# Minibinder variants against a GAF domain-containing protein

A tyrosine on one of the target's helices was the landmark of this site, with binder side chains gathered around its ring. The target was a GAF domain-containing protein from Pseudonocardiaceae, and the binder a helical minibinder of 64 residues. All structures and binding outcomes here were predicted, and none was measured.

Target sequence: MTFETDTVNPQQRFPLAFTLPAEFRPADLTADAATRATRLQEQLESSLPGLSGEQLLHVVMANQYAVERMLDEGVLYAATFVGRSDREPNAASMAQFSVLTRDVPGRLRQPLEPVLEAIRRERKNARAQYVDLEIGRCLVVVEDDRFRNPVRVTGEPTDTTRHVRQIQVIFPLVDRGQLAFFALSTECLWDWDDYVEMMAEICKTIRWAEGADEPGRIGNVLDG

Starting binder: MTDAELDALIARIVRPFLVGRPGRRANPAALDDLARPYRERFGPLADEVLDYLDPEYARERRRR

Modelled complex:
Amino acid sequence: MTFETDTVNPQQRFPLAFTLPAEFRPADLTADAATRATRLQEQLESSLPGLSGEQLLHVVMANQYAVERMLDEGVLYAATFVGRSDREPNAASMAQFSVLTRDVPGRLRQPLEPVLEAIRRERKNARAQYVDLEIGRCLVVVEDDRFRNPVRVTGEPTDTTRHVRQIQVIFPLVDRGQLAFFALSTECLWDWDDYVEMMAEICKTIRWAEGADEPGRIGNVLDG
Amino acid sequence: MTDAELDALIARIVRPFLVGRPGRRANPAALDDLARPYRERFGPLADEVLDYLDPEYARERRRR
């Protein structure tokens, strides 16, 4: 019986394995959009039969929109955490976890330095620092983003400002000329310290999935 | 569920994925495909929801 099955291998060639808490529910990034939407609609109708048709439409389309944006960014794996907040009784606490890679031009000895320089130049609300993990040096980036939604779900104008915070861990895949990005993002800032701890525990599980393309090895396998 | 609760839930679904990611504007064809299954049942509401989710797409659509 396995208790740590929270990571699906989005590509068998992804060279790192990690473990997520069981409360994370993976997004289905491989189904076509129509199939994914239909499945979610059916799940919501079954589990929340009191939602109006218009409310259901909003939720289903929001989820599909989020998935489309993740696919446009090249996200290889995504999962949503839903739990109770000790600080906001009767409210859910939610966070989003994702993994993606980016190619790094050339064969750089220190591929994280250009990333740090770009963050400092282009992302004023981000703070970055080097951290040494057992598997190597990485860059940890915490970023705040505040945005104004111009309208309410009813269509009425609003000046509501929302605040999202993200912690990102960037690890060089030197032999592949890539960077791996692990991100955990939330609007539930009251629980931020818990999410930082959660991300730290996830990062402790990151290791090389050696032999991902060899017989008997599975890339991106959880280390249980 | 109240409208305010729905607004909050949608923001929690959508906005965390947009933070700090280098990215392009959403693909207009993909957004149109997203709304297509709902136009028959919900009429113009399907496109209004899409406009709510992506205001930049909405502005570009209105320019035409």

That tyrosine was target Y65. The binder's first three helices lay against the target helix bearing it, while helix 1 and the following loop also reached nearby strands and loops. Each variant was built on the running best, initially the starting binder, and compared with it.

## R15->S/V49->A

The predicted verdict on R15->S/V49->A was greatly reduced binding. In binder helix 3, V49 had rested against target L57, H58 and M61, whereas alanine reached only M61. In helix 1, serine traded the arginine's contact with target F147 for a hydrogen bond to E187. Thinner nonpolar packing was a plausible cost, though neither replacement was tested alone.

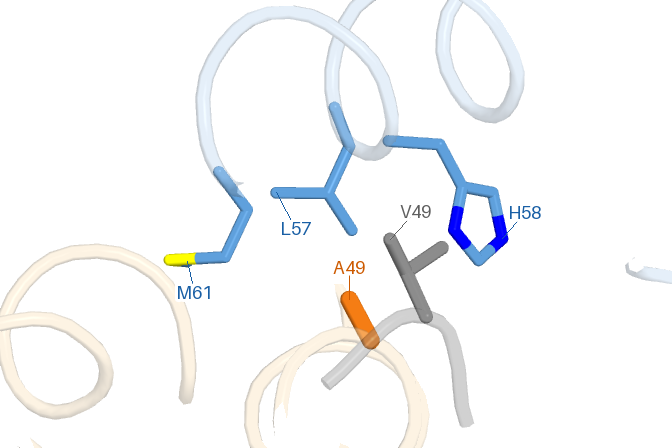
Binder V49->A beside target L57, H58 and M61, with the old side chain gray, the new one orange and target residues blue. Here and below, any dashes link polar atoms that lie close in one sampled model; the text follows the consensus of the predictions, so the two can differ.

## R15->S/Y52->R

The R15->S/Y52->R variant was predicted to bind more weakly than the running best. Binder S15 found no stable partner this time. In helix 3, Y52 had lain along target loop residues V151, R152 and V153, while arginine met V151 and G155. Binder F17, L18 and R21 also lost contacts, so the cause could have been widely spread.

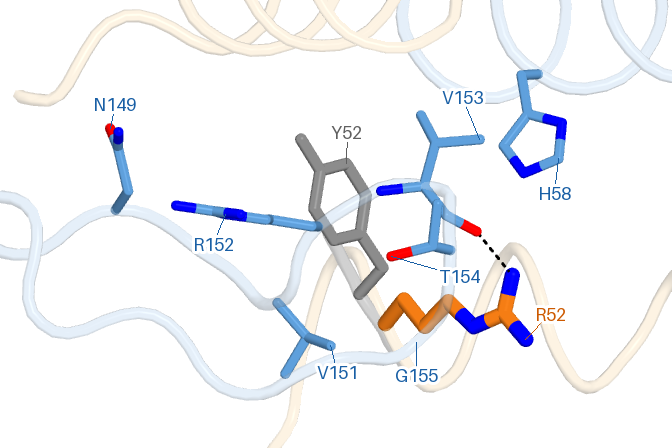
Binder Y52->R with the target loop from V151 to G155.

## P16->A/R21->H

When P16->A/R21->H was introduced, the modelled complex was much weaker. At the end of binder helix 1, alanine kept the proline's contact with target Q96 but lost the backbone hydrogen bond to S185. In the next loop, histidine stayed against target E73 and added L100. These modest changes did not explain so large a drop.

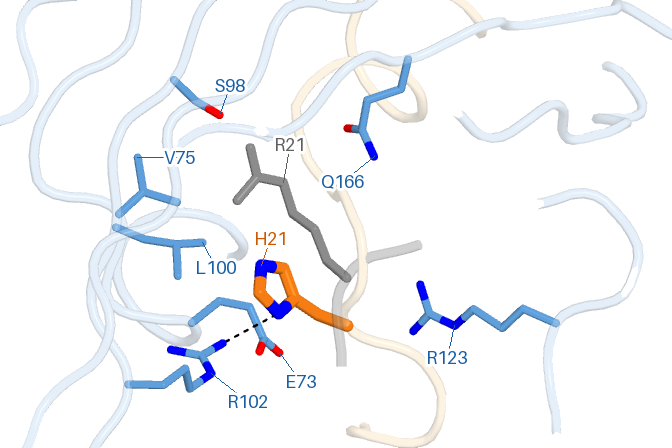
Binder R21->H near target E73 and L100.

## M1->R/L18->I

With M1->R/L18->I, the binder was expected to bind far less readily. The N-terminal methionine's backbone had hydrogen-bonded to target Q55, but arginine held no lasting contact. Binder residue 18, in helix 1, left target R69 for E143, D145, V164 and Q166. The binder had adopted a different pose, so these new neighbors did not imply a better fit.

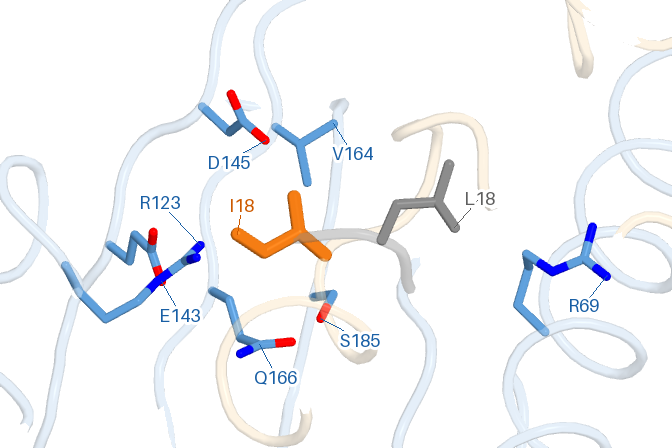
Binder L18->I with target R69, E143, D145, V164 and Q166.

## R21->P/A26->N

For R21->P/A26->N, the computed verdict was sharply reduced binding. Both positions lay in the loop after binder helix 1. Proline gave up the arginine's contact with target E73 and only grazed R123, while asparagine lost the alanine's contact with R69. Proline restricts the backbone and may have reshaped the loop, though its share of the loss was unknown.

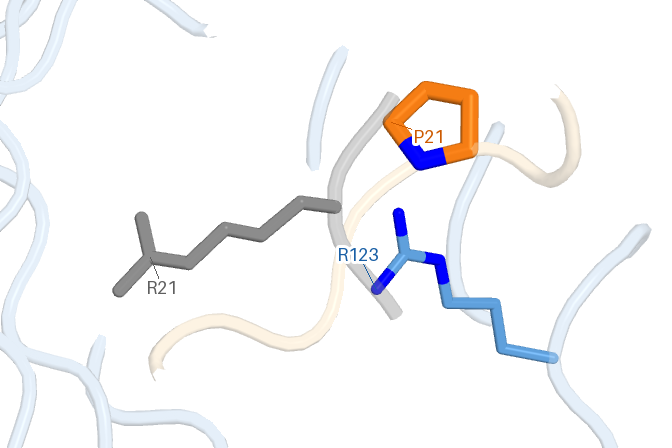
Binder R21->P near target R123, with the old binder laid onto the new pose.

## L6->S/L31->F

Predicted binding of the L6->S/L31->F variant was far weaker than that of the running best. Binder L6 in helix 1 had nestled among target Q55, H58 and V153, and L31 in helix 2 had leaned on Y65. The variant could not be placed reliably, leaving no new contacts to interpret. Serine may have removed needed nonpolar surface, or phenylalanine may have crowded the tyrosine.

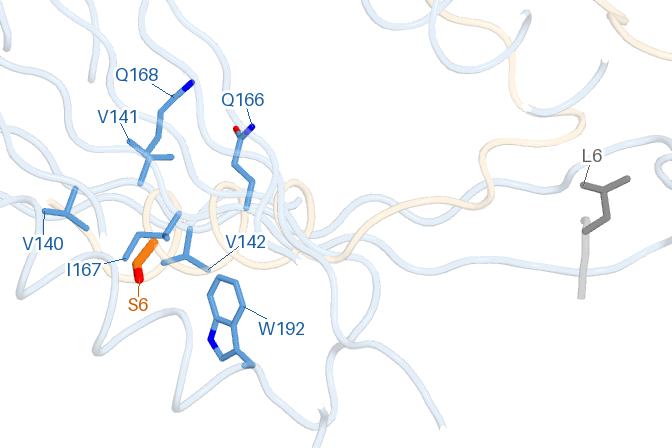
Binder L6->S, with the variant laid onto the earlier design's pose and target V140, V142, Q166 and W192 among the residues drawn.

## L34->F/R41->P

Introducing L34->F/R41->P in binder helix 2 gave a weaker predicted complex. Phenylalanine kept the leucine's contacts with target M61, Q64 and Y65 and added E68. Binder R41 had only brushed target Q41, and proline had no stable partner. The contacts offered little explanation, but proline lacks a backbone amide hydrogen and may have disturbed the helix.

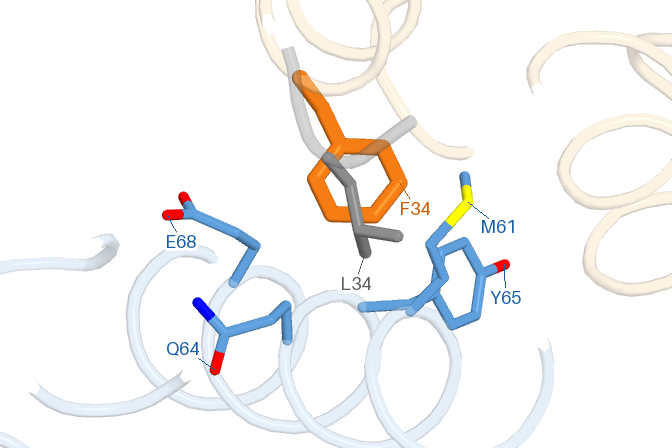
Binder L34->F against target M61, Q64, Y65 and E68.

## I13->S/F17->M

Carrying I13->S/F17->M in helix 1, the binder was predicted to bind much less readily. I13 had touched target A62, and F17 had sat against M70 and Q96. The pose changed, putting serine by target F181 and methionine by M70 and E73. Losing a branched nonpolar side chain and a rigid ring together may have unseated the helix.

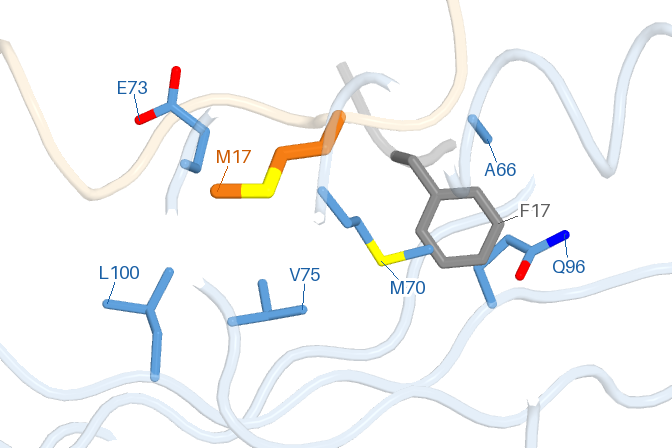
Binder F17->M among target M70, E73 and Q96.

## M1->F/L18->A

The verdict on M1->F/L18->A was a large fall in predicted binding. The binder's N-terminus left target Q55 for L108, and alanine at 18 lost R69, only skimming Y65 and A66. As the pose shifted, binder R15 came off target F147, and P16 and F17 came off Q96. Both variants that changed positions 1 and 18 had moved the binder, suggesting that at least one of these helped set its position.

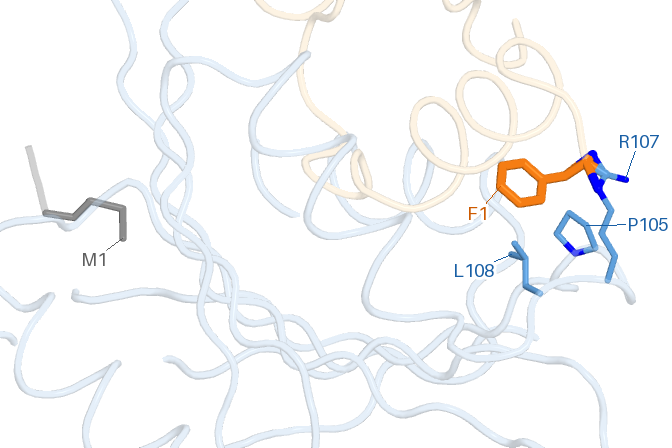
Binder M1->F near target P105, R107 and L108, with the old binder laid onto the new pose.

## A8->D/A11->W

The A8->D/A11->W variant was computed to bind more strongly than the running best. In binder helix 1, A8 had scarcely reached target R162, whereas aspartate formed a salt bridge with it. Tryptophan kept the R162 contact of A11 and extended to N149, although binder I13 lost target A62.

A carboxylate complements arginine's charge, and a broad ring can lie along its side chain, so either replacement could have helped. Both were carried forward in the new running best.

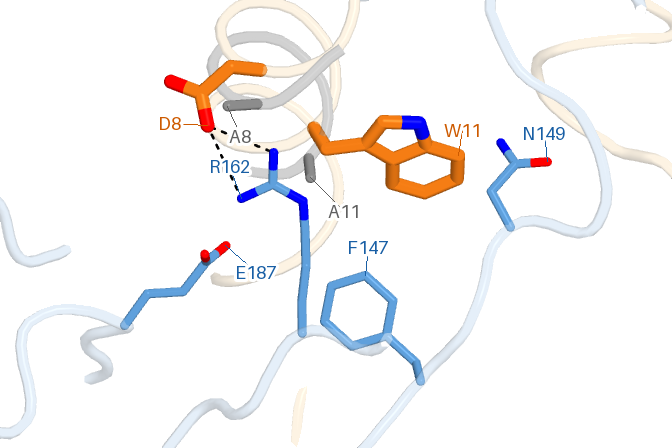
Binder A8->D/A11->W beside target N149 and R162.

## F42->N/L53->F

With F42->N/L53->F in place, the modelled complex was far weaker. In binder helix 2, asparagine kept the phenylalanine's contact with target L57 but lost G53. In helix 3, the new ring retained target A62 and Y65 and made a backbone hydrogen bond to Y65, but lost the leucine's contact with M61. Binder D3, L6 and D7 all came away from target V153, suggesting that the repacking had displaced helix 1.

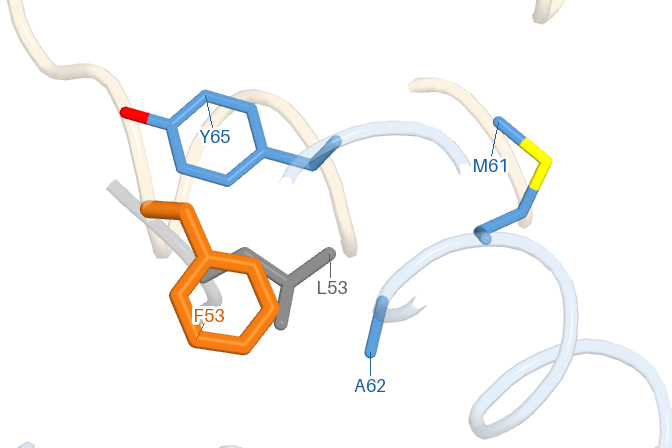
Binder L53->F with target M61, A62 and Y65.

## R15->S/R21->E

Bearing R15->S/R21->E, the binder was expected to bind more readily. Serine kept the arginine's contact with target F147 and hydrogen-bonded to E187. Binder I13 gained a backbone hydrogen bond to target Q96, while P16 lost its bond to S185. Glutamate at 21 gave up packing with target E73 and L100 and sat near the like charge of E73, which hardly explained a gain.

R15->S had also appeared in two losing variants, so any benefit from it probably depended on the accompanying residues. This variant became the running best, and both replacements were kept.

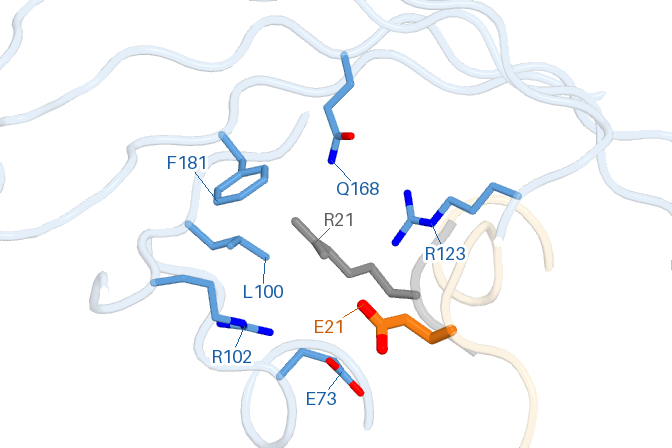
Binder R21->E near target E73, L100, R102 and R123.

## D3->P/A26->V

The predicted verdict on D3->P/A26->V was essentially unchanged binding. At the start of binder helix 1, proline lost the aspartate's contact with target V153 and only grazed T154. Valine at loop position 26 settled against target Y65, E68 and R69, where alanine had made only glancing contact, but binder L34 lost M61 and Y65. Gains and losses may have cancelled, and the running best stayed.

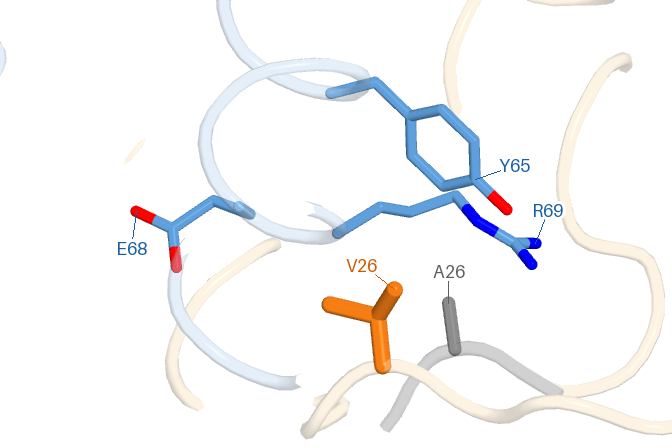
Binder A26->V against target Y65, E68 and R69.

## V19->L/Y52->R

Modelled binding of the V19->L/Y52->R variant was weaker than that of the running best. At binder loop position 19, leucine kept the valine's contacts with target E143, V164 and Q166 and added D145. Arginine at 52 retained target V151 and V153, lost R152, and hydrogen-bonded to the V153 backbone. Binder L9 lost target M94, and R12 lost A92 and E187, perhaps because the longer leucine nudged helix 1.

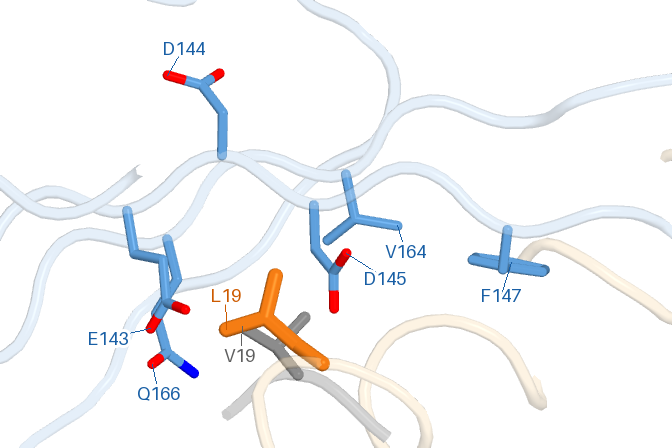
Binder V19->L beside target E143, D145, V164 and Q166.

## D3->P/Y52->R

When D3->P/Y52->R was introduced, the predicted complex was about as tight as before. Binder P3 exchanged target V153 for E156 and kept T154. Binder R52 lost the tyrosine's contacts with target V151 and R152 but kept V153, again hydrogen-bonding to its backbone. Arginine thus seemed tolerable here, although no variant containing it had improved. Neither replacement was kept.

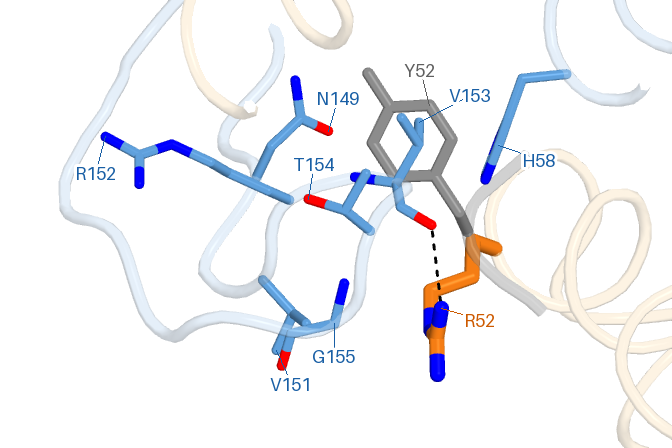
Binder Y52->R with target V151, R152 and V153.

## The overall best design

The best design carried A8->D/A11->W/R15->S/R21->E. It was predicted to bind better than the starting binder, with a confidently modelled interface.

Final binder: MTDAELDDLIWRIVSPFLVGEPGRRANPAALDDLARPYRERFGPLADEVLDYLDPEYARERRRR

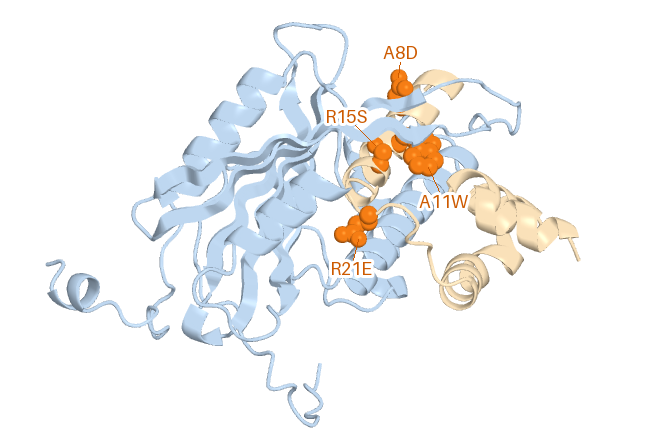
The whole final complex, with the target pale blue, the binder pale orange and side chains that differ from the start as orange spheres.

## What the predictions favored at this site

The predictions favored nonpolar cover along the target helix from L57 to M70, supplied by binder L6, I10, V14, F17, L31, L34, F42, V49 and L53, with binder D54 hydrogen-bonded to target Y65. Near target R162 they favored an acid at binder 8 together with a large aromatic at 11. Serine at binder 15, facing target E187, was favored only in the variant that also had glutamate at 21. The best design kept a compact valine at 19 against the target's strands, while positions 3 and 52 tolerated some change.

The predictions disfavored variants that shrank nonpolar side chains or made them polar at binder 6, 13, 42 or 49, placed phenylalanine at 31, 34 or 53, put proline at 21 or 41, replaced P16, or altered 1 and 18 together. Because replacements always came in pairs, these preferences applied to combinations and did not establish the effect of any single residue.